The target was a bacterial DUF6924 domain-containing protein, possibly represented here by a single domain. Its binding site combined a short helical stretch with several surrounding loops.

Target sequence: MSELPATHCVPVVRADFSDDQFWAQLKEEITSPTEEGFLANVEFVEDRTLEGLEEAVIVAGFPRAYPYHYRHPVLFVVDSVTVSSAERPLLVVNLNEWDPSRPFRAVPRQVQSIENNLSIANMDFFEFARSVDADGVFRGF

The starting design was a 63-residue minibinder: MTQVEMNDIVLEVKDQLVEGDFDEEEVEEIIEEYAVEYGMDEDDFEELREKVMRAWERVRRRR

Predicted structure:
Amino acid sequence: MSELPATHCVPVVRADFSDDQFWAQLKEEITSPTEEGFLANVEFVEDRTLEGLEEAVIVAGFPRAYPYHYRHPVLFVVDSVTVSSAERPLLVVNLNEWDPSRPFRAVPRQVQSIENNLSIANMDFFEFARSVDADGVFRGF
Amino acid sequence: MTQVEMNDIVLEVKDQLVEGDFDEEEVEEIIEEYAVEYGMDEDDFEELREKVMRAWERVRRRR
Repeated sequence: MSELPATHCVPVVRADFSDDQFWAQLKEEITSPTEEGFLANVEFVEDRTLEGLEEAVIVAGFPRAYPYHYRHPVLFVVDSVTVSSAERPLLVVNLNEWDPSRPFRAVPRQVQSIENNLSIANMDFFEFARSVDADGVFRGF
Repeated sequence: MTQVEMNDIVLEVKDQLVEGDFDEEEVEEIIEEYAVEYGMDEDDFEELREKVMRAWERVRRRR
């Protein structure tokens, strides 16, 4: 796996390359502003070597800067589950070591809320993780 | 100022903090510089300070 780029914004990683139209439409939805004018501060990362990899392996591919291990509090992964599911749930991966929460799934319209609130520390990862629906998918509070 | 504007400024400060290795006094100075630059009143300055300090505490724990 090639070394992945440092990103300024929270990465949304393409890990399924089976459908370019799906990917294009997903990006458009994620980057759409809310009624209040909030935007998800994300960057899209496409490296075909990431297809099918576990989230921990993907995380290990991003550069770290001293004194911090990761620039961002969270990573989003678009994988085969995302592509094959009607609600297109992205995998949401915690990058804060003090939070023990495991990854959870989130619908695309919630990427903005998750990213914004984590990036400004208005909320923490576990607050989203404990608020998933019975099927493990976060659709809002 | 609006919530969107405040959040954007908090993100700008946080981005600067993650690029460096600042102590608490240095962080306070940076917050004050941003408040002056954006012409914040006392209420906005207090809100900026509170949000930035919380965000910075989270960044430090990622170490």

Helix 1 of the binder lay against the target's His8, Phe38, Arg71, Ser119 and Ile120, while helix 3 met Tyr68, Pro73, Asn96, Trp98, Ala121 and Asp124. All structures and effects on binding described here were computed, not measured. Each round changed binder residues in the parent, the best design up to that point.

## Round 1: Leu17Val

Leu17Val, in helix 1, ranked lower than the parent. The leucine had no consistent contact with the target, and the variant could not be placed reliably. Valine suits helices less well than leucine, but the contacts offered no explanation.

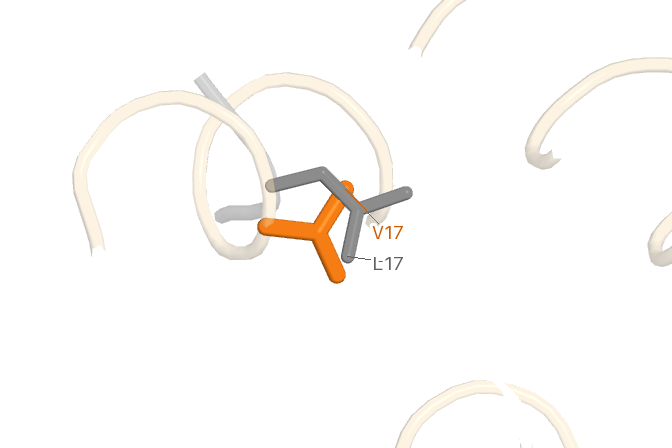
Leu17Val, with no target residue near enough to draw; in close-ups the old side chain is gray, the new one orange and target residues blue. Dashes in these pictures mark polar contacts in a single prediction; some don't hold up in repeat predictions, and the text doesn't count them.

## Round 2: Leu17Glu

Leu17Glu was also disfavored by the calculation, and its binding mode was uncertain. Since both a smaller and a charged replacement fared worse, the leucine may have supported the binder's own structure.

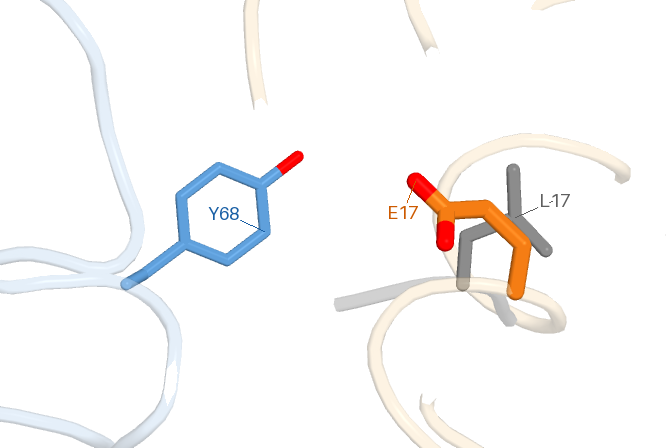
Leu17Glu, shown with the target's Tyr68.

## Round 3: Val10Phe

Val10Phe, in helix 1, was predicted to impair binding severely. Valine had rested against the target's Ile120, a pairing of compact hydrophobic groups. The variant had no dependable placement, perhaps because the ring was too bulky for that space.

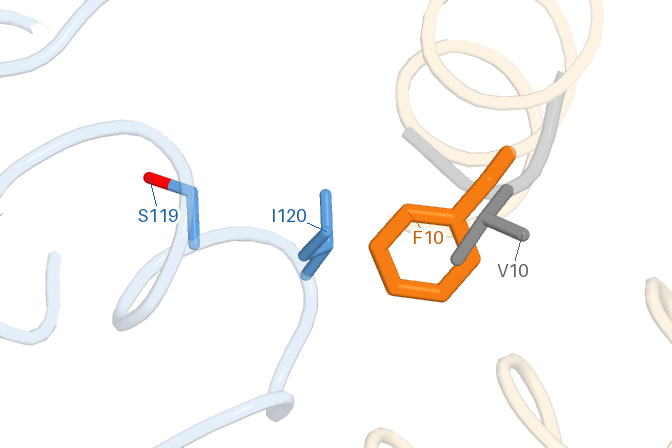
Val10Phe, shown with the target's Ser119 and Ile120.

## Round 4: Lys14Met and Arg61Asn

Together, Lys14Met in helix 1 and Arg61Asn in helix 3 ranked far lower. Lys14 had lain against the target's Ser119 and hydrogen-bonded to its backbone, while Arg61 had leaned on Trp98. Methionine cannot donate that bond, and asparagine is much shorter than arginine. No clear complex emerged, and the two effects could not be separated.

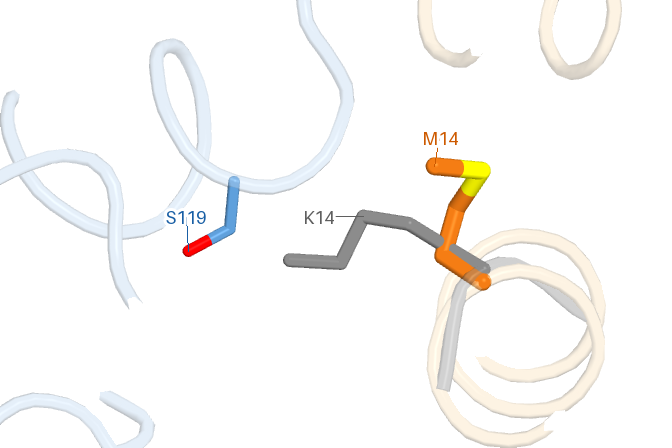
Lys14Met near the target's Ser119, with the variant laid onto the earlier design's pose.

## Round 5: Lys51Arg and Trp56His

With Lys51Arg and Trp56His, both in helix 3, the binder was less likely to bind, by the model. Lys51 had only grazed the target's Ile120, and Trp56 had no lasting contact. The variant's position was uncertain, and the old contacts did not account for the decline.

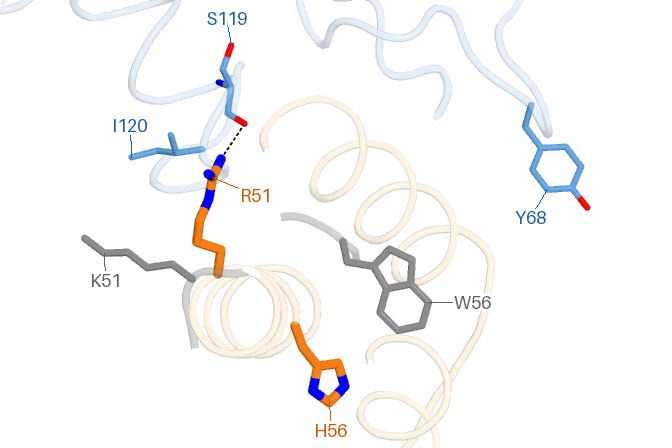
Lys51Arg and Trp56His, shown with the target's Tyr68, Ser119 and Ile120.

## Round 6: Lys14His

Lys14His was strongly disfavored by the calculation, which could not dock the variant with confidence. Histidine is shorter than lysine and mostly uncharged, so it probably could not reproduce the bond to the target's Ser119 backbone.

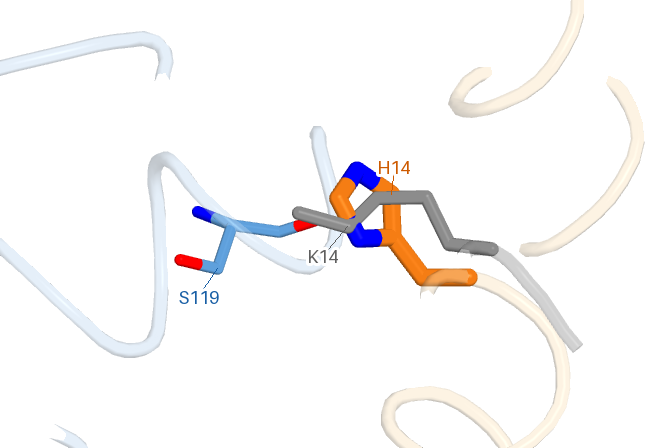
Lys14His, shown with the target's Ser119.

## Round 7: Arg62Asn

Arg62Asn, at the end of helix 3, ranked far higher and became the parent. Arginine had touched the target's Pro73 and Asn96 and hydrogen-bonded to the latter. Asparagine gave up Pro73, kept both interactions with Asn96 and added a hydrogen bond to the Glu97 backbone. Its short amide, both donor and acceptor, seemed to fit this loop better than a long, flexible cation. Elsewhere, the binder's Lys14 eased away from its packing against Ser119.

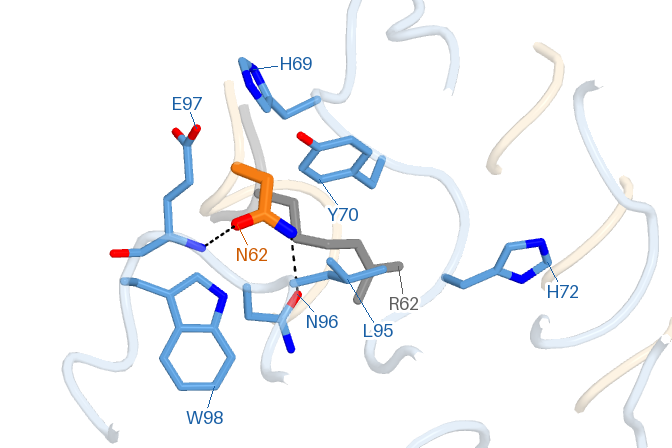
Arg62Asn, shown with target residues including His69, Asn96, Glu97 and Trp98.

## Round 8: Asp15Val and Lys51Arg

Asp15Val in helix 1, combined with Lys51Arg, was predicted to impair binding greatly. In this parent, Asp15 formed a salt bridge with the target's Arg71, which valine cannot do, while Lys51 merely brushed Ile120. No reliable arrangement was found. Neither change was tested alone, so the cause remained open.

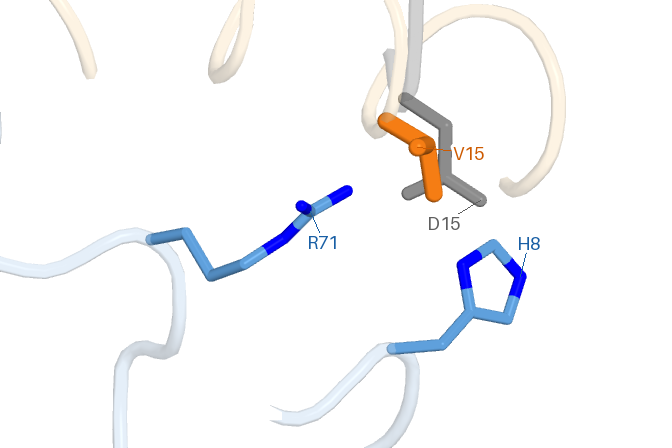
Asp15Val near the target's His8 and Arg71, with the variant laid onto the earlier design's pose.

## Round 9: Asn62Val

Asn62Val ranked far below the parent. Valine lay against the target's His69 and made none of asparagine's hydrogen bonds to Asn96 and Glu97. The binder's Arg58 also lost contact with Trp98, and its Arg63 with Tyr68. A small side chain was apparently not enough without a polar tip.

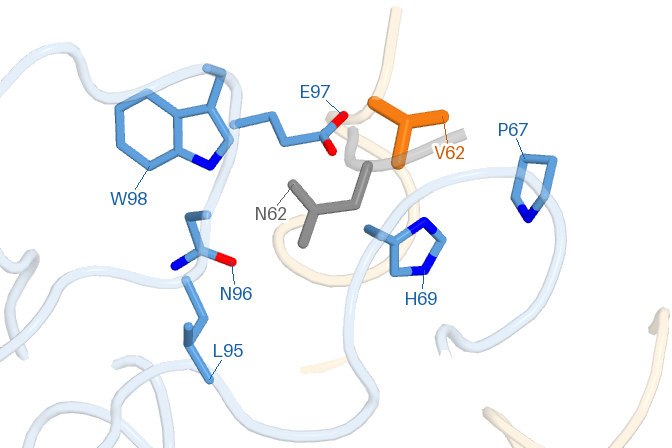
Asn62Val, shown with target residues including His69, Asn96 and Glu97.

## Round 10: Asn62Ile

Asn62Ile made the design much less likely to bind, by the model. Isoleucine settled against the target's Arg71, His72 and Pro73, away from Asn96 and Glu97, and the binder's Arg63 again left Tyr68. As with valine, new nonpolar contact seemed a poor exchange for the hydrogen bonds.

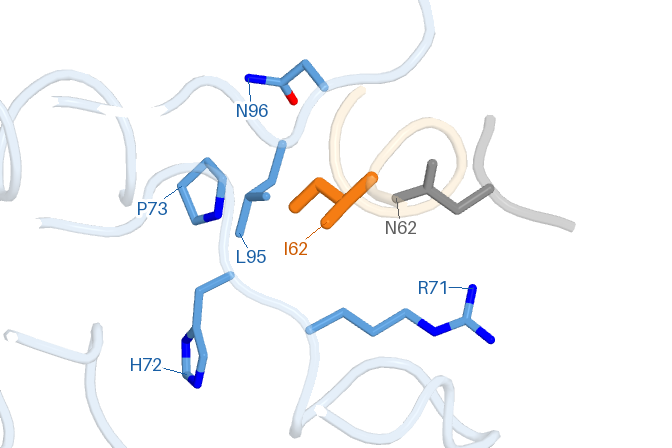
Asn62Ile near the target's Arg71, His72, Pro73 and Asn96, with the old binder laid onto the new pose.

## Round 11: Asp15Tyr and Ala55Val

Asp15Tyr and Ala55Val were jointly favored by the calculation, and both were carried forward. Position 15 traded its salt bridge with the target's Arg71 for packing against His8 and a hydrogen bond to that residue's backbone. In helix 3, Ala55 had only skimmed Ser119, Ile120 and Ala121, whereas the larger valine nestled against the last two.

The binder's Asn7 also came against Ile120, while its Leu11 moved from Ser119 and Ile120 to Asn41. Fuller surface contact was a plausible reason for the gain, though neither change could be credited separately.

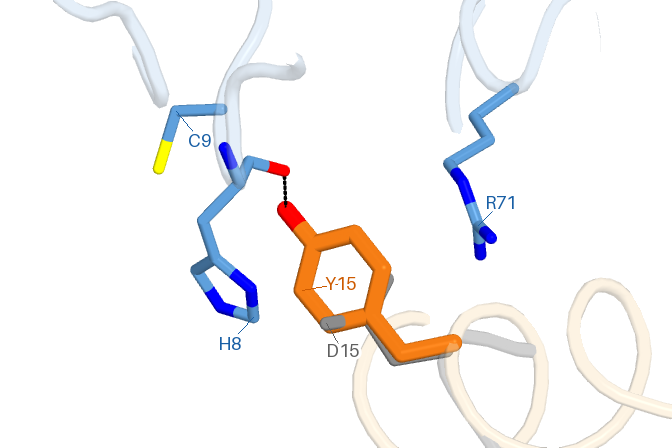
Asp15Tyr, shown with the target's His8, Cys9 and Arg71.

## Round 12: Lys14Leu

Lys14Leu ranked far lower and left the complex poorly defined. In this parent, lysine both touched the target's Ser119 and bonded to its backbone. Leucine has neither the reach nor a donor group, which probably made it a poor partner for an exposed backbone carbonyl.

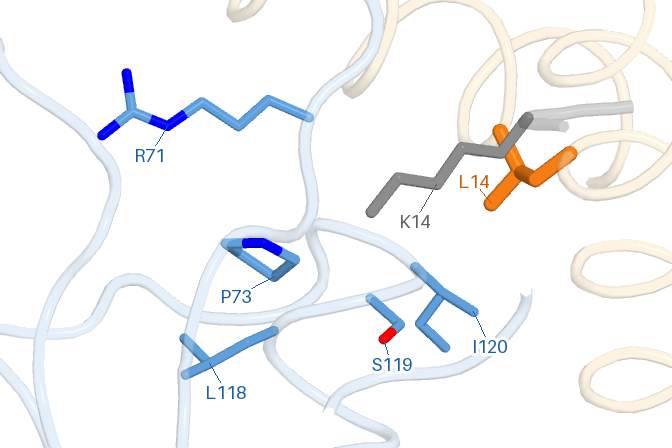
Lys14Leu, shown with target residues including Arg71, Pro73 and Ser119.

## Round 13: Glu19Arg and Asp21Arg

Glu19Arg in helix 1 and Asp21Arg in the following loop left the ranking essentially unchanged, and the parent was kept. Glu19 had formed a salt bridge with the target's Arg71, and Asp21 had lightly touched Tyr66. Neither arginine found a steady partner, and the binder's Tyr15 lost its bond to the His8 backbone. That a double charge reversal was tolerated suggested that these contacts contributed little.

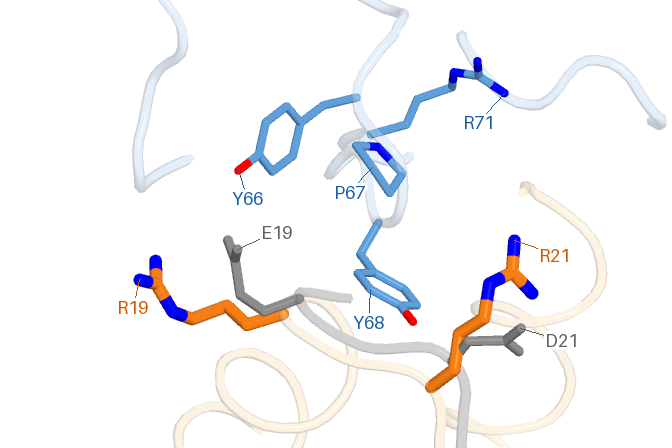
Glu19Arg and Asp21Arg, shown with the target's Tyr66, Pro67, Tyr68 and Arg71.

## Round 14: Lys14Arg

Lys14Arg was predicted to improve binding and gave the new parent. Arginine retained lysine's interactions with the target's Ser119, added a hydrogen bond to the Arg71 backbone and lay against Pro73. Its longer reach and broad guanidinium group probably let it bridge these separate segments of the target. The binder's Arg58 gained a backbone hydrogen bond to Trp98, while its Tyr15 lost the bond to His8.

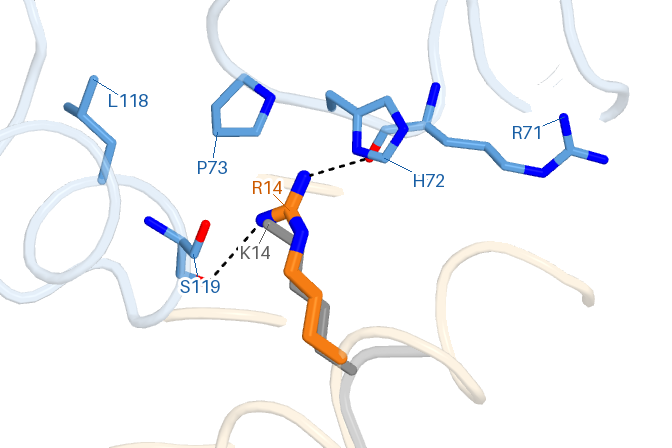
Lys14Arg, shown with target residues including Arg71, Pro73 and Ser119.

## Round 15: Arg14Gln

Arg14Gln was heavily disfavored by the calculation. Glutamine made only glancing contact with the target's Arg71 and Ser119, losing arginine's hydrogen bonds and its contact with Pro73. The binder's Arg58 shifted toward Pro73 and the backbones of Leu118 and Ser119, abandoning Trp98 and its salt bridge with Asp124. Polarity alone was apparently insufficient at position 14, where only the long, positively charged side chains had fared well.

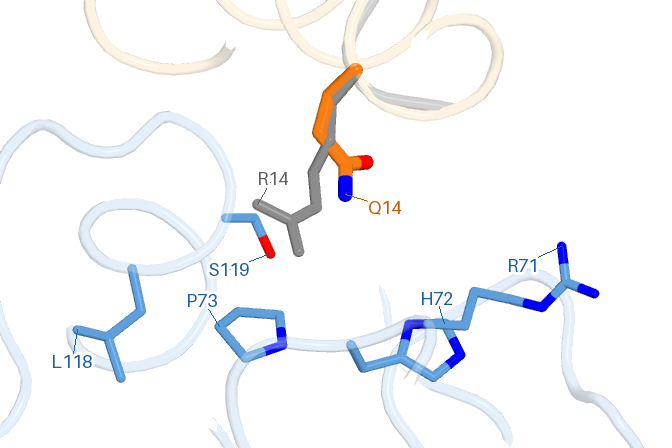
Arg14Gln, shown with target residues including Arg71, Pro73, Leu118 and Ser119.

## Round 16: Glu19Asp

Glu19Asp ranked about level with the parent and was not adopted. The shorter acid kept the salt bridge with the target's Arg71, consistent with the tolerance seen in round 13.

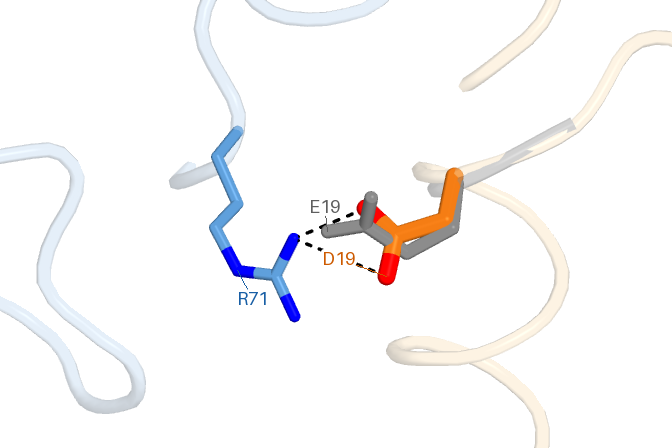
Glu19Asp, shown with the target's Arg71.

## The final design and its interface

The best design carried Lys14Arg, Asp15Tyr, Ala55Val and Arg62Asn. It ranked far higher than the starting design, and its interface was predicted with confidence.

Final sequence: MTQVEMNDIVLEVRYQLVEGDFDEEEVEEIIEEYAVEYGMDEDDFEELREKVMRVWERVRRNR

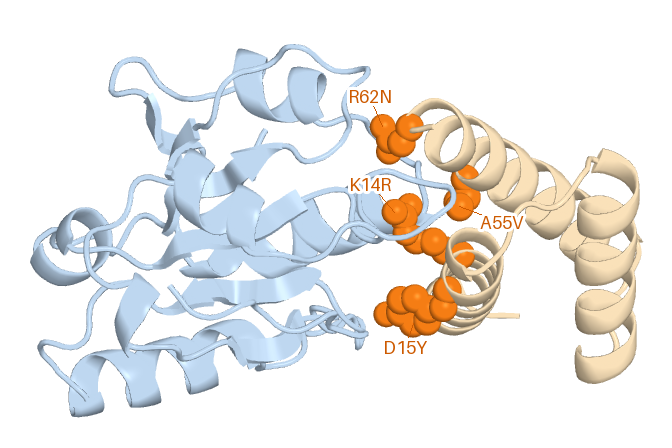
The final complex, with the target pale blue, the binder pale orange and side chains that differ from the start as orange spheres.

The predictions favored two polar anchors on the binder. Position 14 called for a long cation, preferably arginine, reaching the target's backbone at Arg71 and Ser119. Position 62 called for a short amide, asparagine, bonding to Asn96 and the Glu97 backbone.

Around these anchors, the favored design set compact valines at binder positions 10 and 55 against the target's Ile120, and Tyr15 against His8, although Val55 and Tyr15 were tested only as a pair. The binder's Arg58 and Arg61 lay against Trp98, with Arg58 also pairing with Asp124, but their separate contributions were not established. Positions 19 and 21 appeared tolerant.

The calculations argued against histidine, leucine or glutamine at position 14, branched hydrophobic residues at 62, a bulky ring at 10, and valine or glutamate in place of Leu17, even though that leucine made no steady contact with the target.